Client: The target is an imm11 family protein from Archangium, possibly a single domain of it: MPFFSVRYPGQALDYTETEATAVVSHRFVSLCEQLGIQNDVQFIPARVENQSEGYFILNTLHIIRCIDEARCEEVTFWEPRHGEPERVGEYRNVAGLRIDPTKVGGAHIFRPWGWTVVLIVSERVKLAMEEEGLTGARFIEV

The starting minibinder is: RFIIELSDNLHIVGLKYIQNGIEFRVVRDPKDYSKKLSFKLNKDYDDIEFSDNLTEEDKESIRKFVEEHLKGKGPLLQ

Predicted complex (target, then binder):
């Protein structure tokens, strides 16, 4: 089953991302409820700059060790010499991200452990977002 | 940019996942990001670490926010 990282190209409509925080419209919340996957996430009411309608922070409840290091284009790790001891063992850079889908279990929305700058959705979620015409997200297969 | 109001004088303006939880960046004025105020939740949302310069009223607003919106466990490491 393919999985996709979610990208945001710069216009806040139904999905946007800032500082690795996903911000979603009420339409996205309703979609998750319709799909029965609302238990993968928490929605926190928020206001978005220059928007009069309400939005929600999407907080993922799943952070999964799923990066397939051998299939990524580049993987580097934080080491003690880099001066950030609390980050040692986490990914320092990941290019051409690929995941091992056998690690995901039943999650439909999650972030990779150690590389939480990306949000990953299942194909089911991606297709539903596209069918409903939700705007603001682009998808890259991982 | 997003804002979550905790009180009249305290606003969440950032969230990032850290190794054992979530860190929230807070400001007193949404137009002034110069102060380095924050709080951190562990993965189970049962321990809150506060930065310096938060008042007791600030901390209570944060506790209420956590109870009201984050109920239960935070992001799970799998």
């Amino acid at each position: 089953m393919p999985f996709f990282s979610v990208r945001y190209p710069g216009q806040a409509l139904d999905y946007t991302e800032t500082e690795a925080t996903a911000v979603v419209s009420h339409r996205f919340v309703s979609l998750c409820e319709q799909l029965g996957i609302q238990n993968d996430v928490q929605f926190i009411p928020a206001r978005v700059e220059n928007q009069s309608e309400g939005y929600f922070i999407l907080n993922t409840l799943h952070i999964i060790r799923c990066i397939d290091e051998a299939r990524c284009e580049e993987v580097t790790f934080w080491e003690p010499r880099h001066g950030e001891p609390e980050r040692v063992g986490e990914y320092r850079n990941v290019a051409g991200l690929r995941i091992d889908p056998t690690k995901v279990g039943g999650a439909h929305i999650f972030r990779p452990w150690g590389w939480t700058v990306v949000l990953i959705v299942s194909e089911r979620v991606k297709l539903a977002m596209e069918e409903e015409g939700l705007t603001g997200a682009r998808f890259i297969e991982v | 940019r997003f804002i979550i109001e905790l009180s009249d004088n305290l606003h969440i303006v950032g969230l990032k996942y850290i190794q054992n939880g979530i860190e929230f960046r807070v400001v007193r004025d949404p137009k002034d990001y110069s102060k380095k105020l924050s709080f951190k939740l562990n993965k189970d949302y049962d321990d809150i670490e506060f930065s310096d310069n938060l008042t007791e009223e600030d901390k209570e607003s944060i506790r209420k926010f956590v109870e009201e919106h984050l109920k239960g466990k935070g992001p799970l490491l799998q």

Consultant: All structures and binding outcomes here are computed predictions, not measurements.

Client: What does Arg1Met/Gln19Ile do? Binder Arg1 makes a backbone hydrogen bond with target Glu49, and Gln19 grazes target Glu86 and Glu90.

Consultant: The predicted effect is neutral, so the starting design stays. Met1 keeps the bond, which needs no particular side chain, and Ile19 only brushes Glu90.

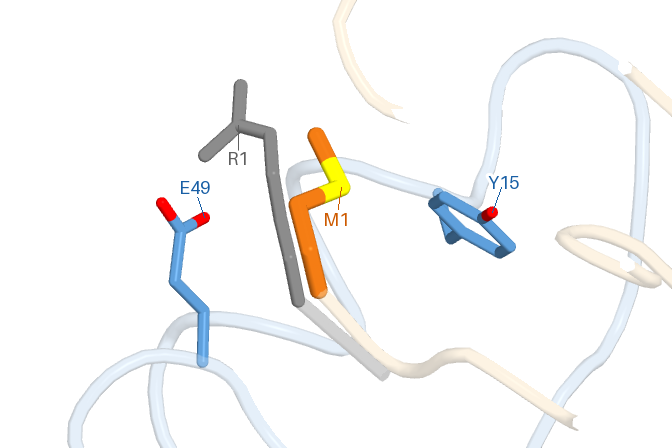
Arg1Met near target Tyr15 and Glu49, with the old side chain gray, the new one orange and target residues blue. The close-ups each come from a single predicted structure, whose polar contacts are dashed; a bond that most other predictions lack is treated as absent in the text.

Client: And Tyr17Asn/Leu70His? Tyr17 hydrogen-bonds to target Asn59 and Thr60 and rests against Ile63, Arg111 and Thr116. Leu70 touches target Ile44 and bonds to Gln42 through its backbone.

Consultant: This mutant is far less likely to bind, by the model, and cannot be placed reliably. Asparagine lacks tyrosine's reach and histidine is more polar than leucine, so either could be responsible.

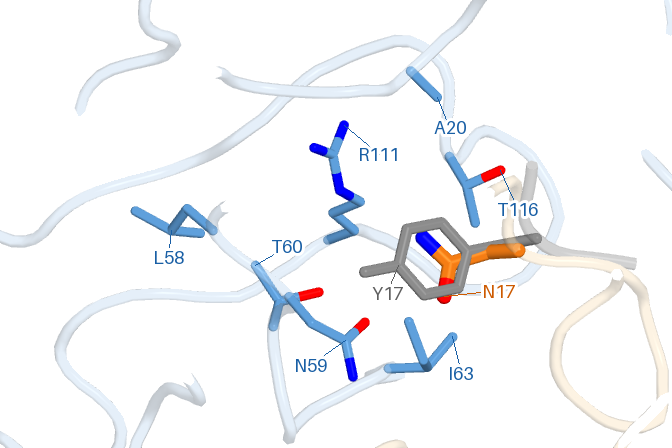
Tyr17Asn amid target Asn59, Thr60, Ile63, Arg111 and Thr116.

Client: What about Gly74Phe? Gly74 only skims target Leu61.

Consultant: Predicted binding is essentially unchanged, and the substitution is not kept. The ring finds no lasting contact with the target, so its bulk apparently adds nothing.

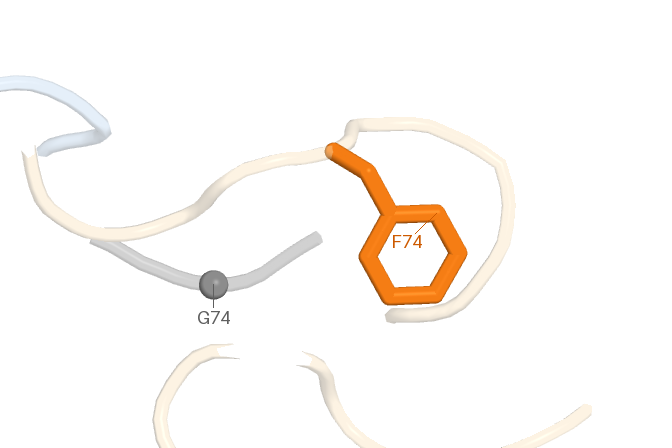
Gly74Phe, with the old binder laid onto the new pose and no target residue close enough to draw.

Client: How does Leu15Val/Ile22Arg fare? Leu15's backbone bonds to target Thr21, while Ile22 lies at the fringe of target Asn59.

Consultant: It is predicted to destabilize the complex greatly, leaving no trustworthy arrangement. Valine could make the same backbone bond, so lost side-chain reach or the new charge at 22 may be the trouble.

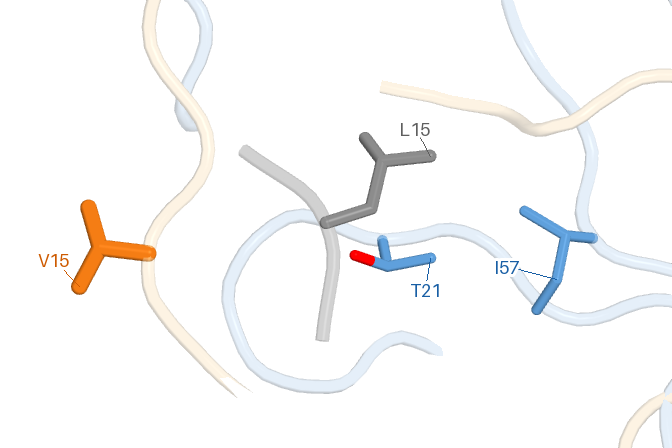
Leu15Val near target Thr21 and Ile57, laid onto the earlier design's pose.

Client: And Leu15Ala/Leu70Arg, changing the leucines that meet target Thr21 and target Gln42 and Ile44?

Consultant: The predicted effect is strongly negative, and the binder's placement is uncertain. Alanine removes hydrophobic bulk and arginine brings charge toward Ile44; either might matter.

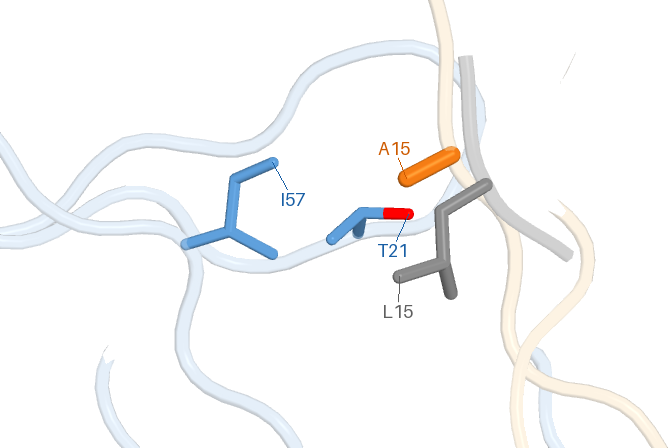
Leu15Ala beside target Thr21 and Ile57.

Client: What happens with Ile3Val/Tyr17Ala? Ile3 pairs backbones with target Arg47, and Tyr17 spans the site around target Asn59 and Ile63.

Consultant: The mutant is less likely to bind, by the model, with no dependable position. Valine suits a strand, so I suspect the missing ring and hydroxyl, although neither substitution is isolated.

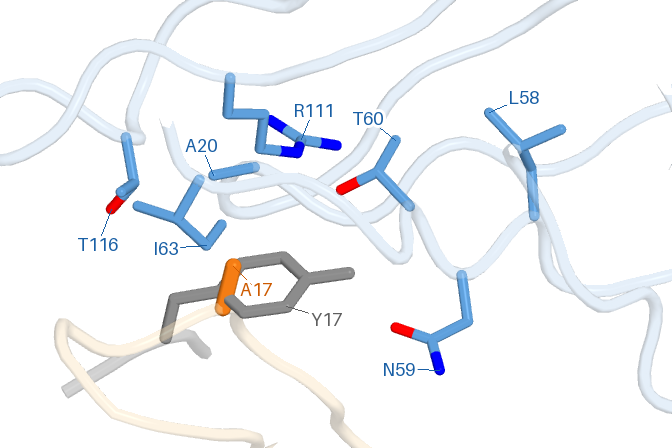
Tyr17Ala amid target Asn59, Thr60, Ile63, Arg111 and Thr116.

Client: What of His69Ile/Gly74Val? His69, in the binder's helix, leans on target Ile44 and Pro45, and Gly74 skims target Leu61.

Consultant: The predicted effect is positive, making this the best design so far. Ile69 only brushes target Gln42, Ile44 and Pro45, and Val74 has no consistent partner, so the contacts don't explain the gain.

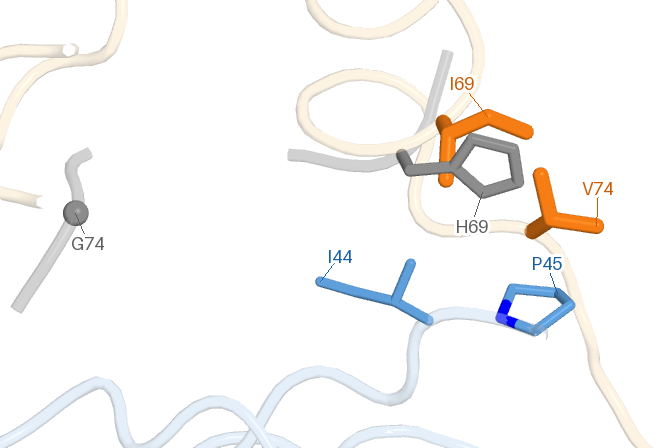
His69Ile/Gly74Val, with target Ile44 and Pro45.

Client: Suppose we add Arg1Met/Ile4Ser. Arg1 pairs with target Glu49, and Ile4 sits against target Ile44 and Ala46.

Consultant: By the model, it is about as likely to bind, so neither is kept. Met1 retains the pairing, while Ser4 touches Ala46 and bonds to target Pro45's backbone. Binder Tyr17 loses its bond to target Thr60, but binder Phe2, Ile3 and Phe24 gain contacts that may compensate.

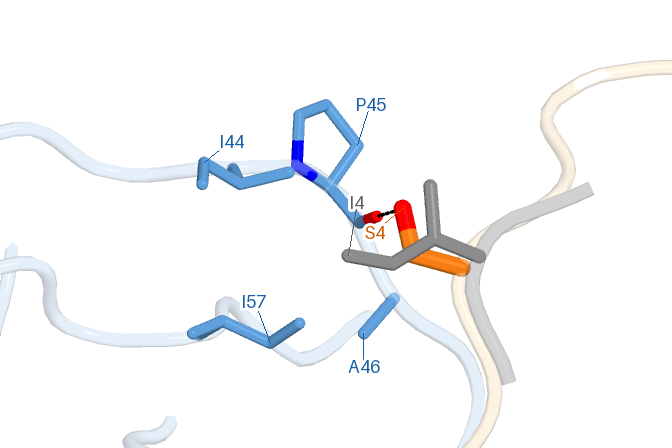
Ile4Ser by target Ile44, Pro45, Ala46 and Ile57.

Client: And Phe2Val? The ring contacts target Thr21, Ala46 and Ile57.

Consultant: This is predicted to stabilize the complex, and it becomes the best design so far. Val2 nestles against target Val23 and Ile57. Binder Ile3 now touches target Arg47, binder Leu15 reaches Ile57, and binder Ile69's backbone bonds to target Gln42. A compact, strand-friendly side chain may let its neighbors seat better.

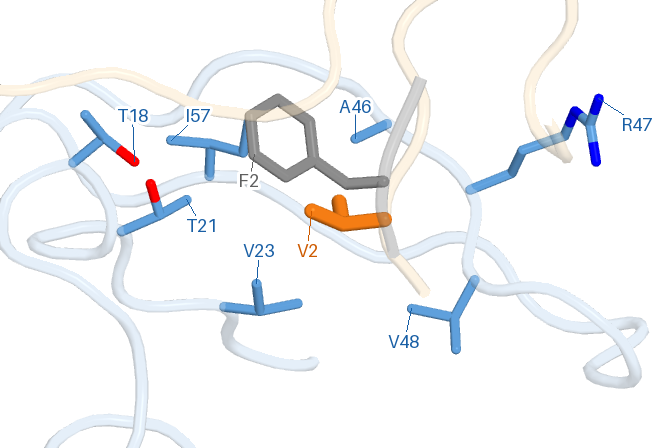
Phe2Val among target Thr21, Val23, Ala46 and Ile57.

Client: What does Ile4Ser do alone on that design? Ile4 lies against target Ile44, Ala46 and Ile57.

Consultant: The mutant is much less likely to bind, by the model, and has no reliable placement, so Ile4 stays. Serine was tolerated alongside Met1 and Phe2. Perhaps the large ring covered this hydrophobic patch well enough, whereas Val2 needs Ile4's help.

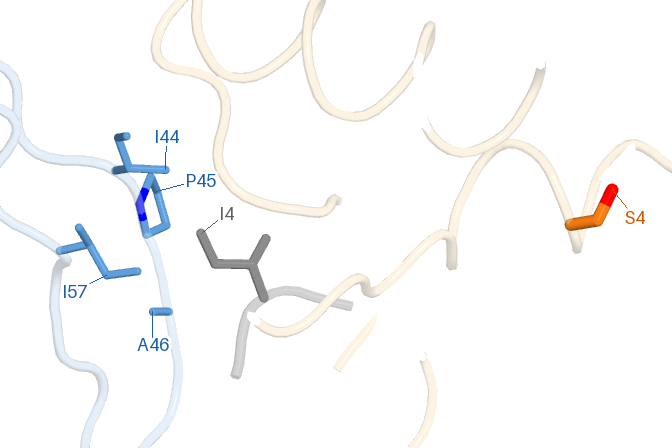
Ile4Ser near target Ile44, Ala46 and Ile57, laid onto the earlier design's pose.

Client: How about Leu15Lys/Gln19His? Leu15 bonds to target Thr21 and touches Ile57, while Gln19 grazes target Glu86 and Glu90.

Consultant: The predicted effect is negative and large. The binder shifts, Lys15 merely brushes target Glu19 and Thr21, and His19 has no stable contact. Binder Ile3, Ile4 and Ile69 also lose interactions. As with valine and alanine, losing leucine's hydrophobic fit is a plausible but unproven cause.

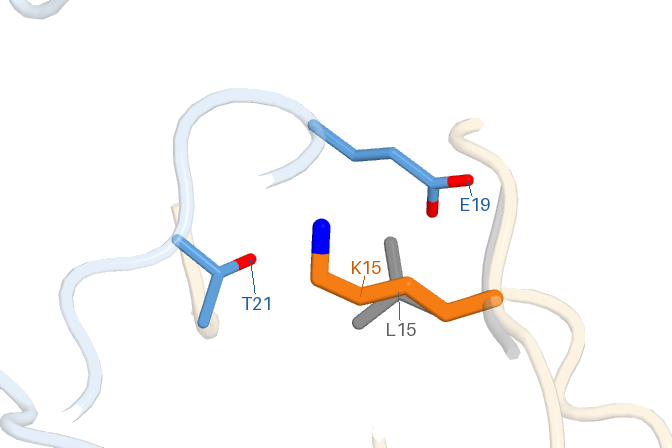
Leu15Lys near target Glu19 and Thr21, with the old binder laid onto the new pose.

Client: And Leu70Gln/Leu76Thr? Leu70 meets target Gln42 and Ile44, and Leu76 pairs backbones with target Leu61 and Ile63.

Consultant: The model predicts a destabilized complex. Neither new residue holds on to the target, and binder Lys73 leaves Gln42 and Leu61, though binder Tyr45 gains a bond to Gln42. The leucines may help position this stretch of backbone.

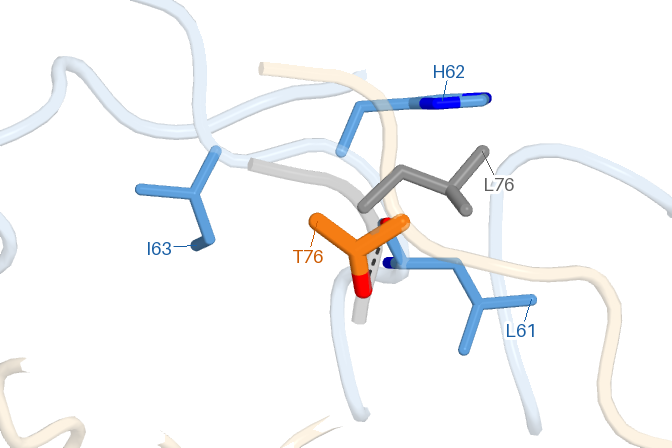
Leu76Thr alongside target Leu61, His62 and Ile63.

Client: What about Lys16His/Tyr17Ser? Lys16 touches target Thr18, and Tyr17 occupies its site by target Asn59, Thr60 and Ile63.

Consultant: Binding is far less likely, by the model. The binder moves, and His16 just skims target Glu19 and Thr21. Ser17 bonds to target Thr60, Arg111 and Thr116 but misses Asn59 and Ile63, while binder Leu76 loses its pairing with target Leu61. Hydrogen bonds alone seem a poor replacement for the ring, though His16 may contribute.

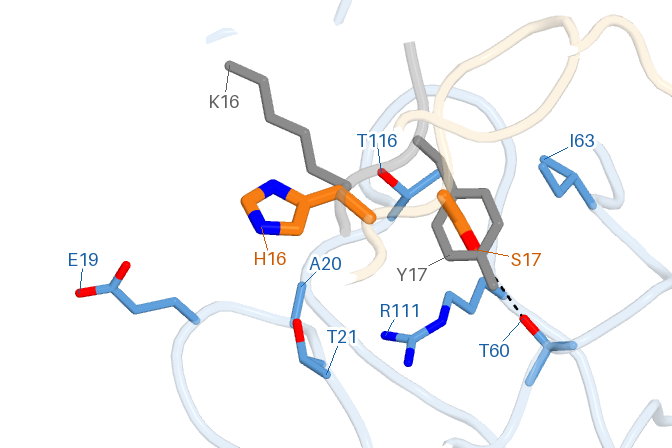
Lys16His/Tyr17Ser near target Glu19, Thr21, Thr60, Arg111 and Thr116.

Client: What comes of Ile4Tyr/Gln78Arg? Ile4 covers target Ile44, Ala46 and Ile57. Gln78 bonds to target His62, pairs backbones with Ile63 and Arg65, and touches Ile64.

Consultant: A severe destabilization is predicted, with no convincing arrangement. Tyrosine may crowd the patch, or Arg78 may be repelled by target Arg65.

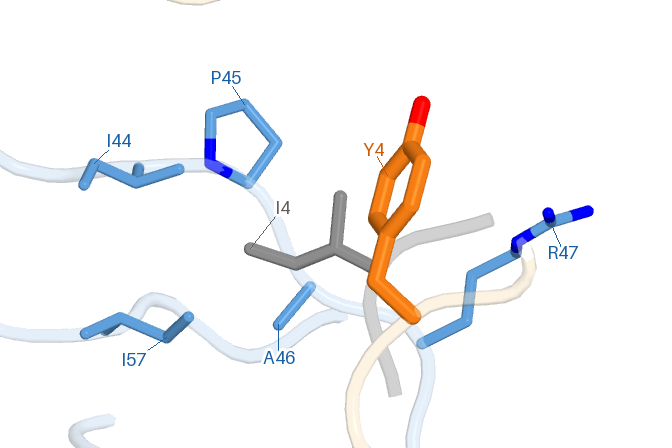
Ile4Tyr against target Ile44, Ala46, Arg47 and Ile57.

Client: And Ile3Met/Lys16Pro? Ile3 pairs with target Arg47 and touches it and Glu49, while Lys16 rests on target Thr18.

Consultant: The predicted effect is sharply negative, and the binder's position is unresolved. Proline lacks a backbone amide hydrogen and could disrupt the strand carrying binder Leu15 and Tyr17, although Met3 cannot be cleared.

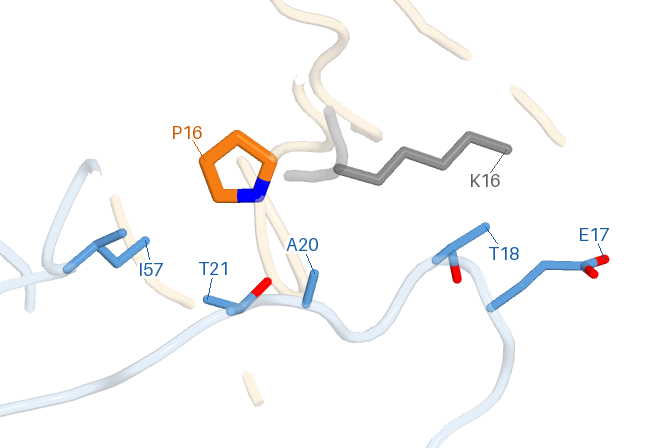
Lys16Pro near target Thr18, Ala20 and Thr21, laid onto the earlier design's pose.

Client: What does Glu5Asp/Leu77Tyr do? Glu5 forms a salt bridge with target Arg47, and Leu77 contacts target Ile63 and Trp113.

Consultant: This mutant is more likely to bind, by the model, and both substitutions are kept. The partners stay the same, so the contacts alone don't explain it. Tyrosine may offer Trp113 a broader aromatic surface, or the shorter aspartate may steady the salt bridge.

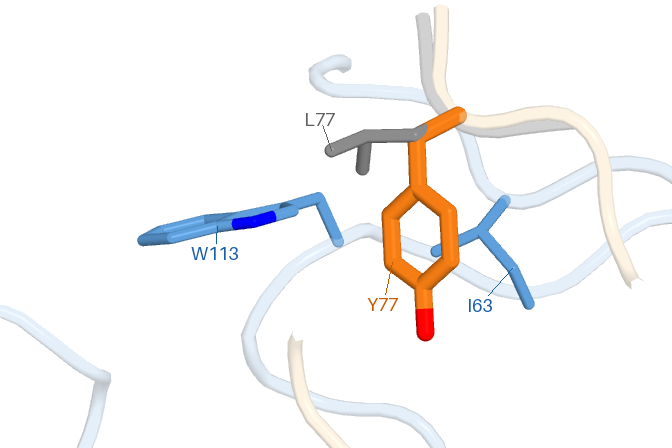
Leu77Tyr beside target Ile63 and Trp113.

Client: Which design is best overall?

Consultant: That one, carrying Phe2Val/Glu5Asp/His69Ile/Gly74Val/Leu77Tyr. It is far more likely to bind than the start, by the model, and its interface is predicted with confidence. Its sequence is: RVIIDLSDNLHIVGLKYIQNGIEFRVVRDPKDYSKKLSFKLNKDYDDIEFSDNLTEEDKESIRKFVEEILKGKVPLYQ

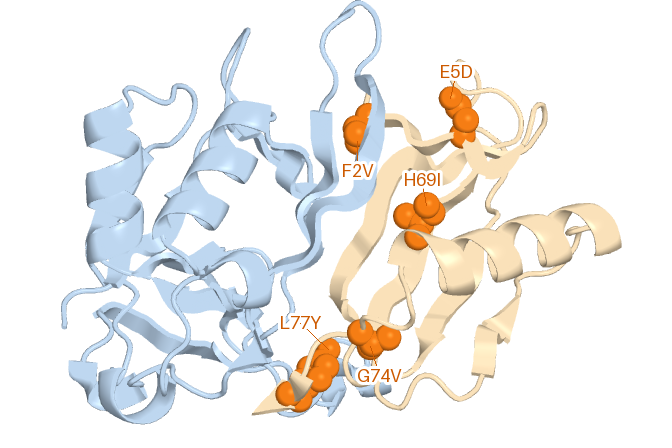
The final complex, with the target pale blue, the binder pale orange and side chains that differ from the start as orange spheres.

Client: So what does this target want from a binder?

Consultant: The predictions favor backbone pairing at both ends: binder residues 1 and 3 with target Glu49 and Arg47, and binder residues 76 and 78 with target Leu61 and Ile63. They favor aliphatic side chains at binder positions 2, 4 and 15, over the target patch of Val23, Ile44, Ala46 and Ile57. Valine beats phenylalanine at 2, and with it Ile4 should stay.

Mostly on evidence from paired substitutions, they also favor tyrosine at 17, which combines hydrogen bonds with a broad ring, and leucines at 70 and 76. The best design adds an acid at 5 for target Arg47, isoleucine at 69 near target Gln42, and an aromatic at 77 for target Trp113.

Binder positions 1, 19 and 74 appear more forgiving. The predictions argue against shrinking Tyr17, putting polar or charged residues in place of Leu15, Leu70 or Leu76, and placing proline in the strand at 16.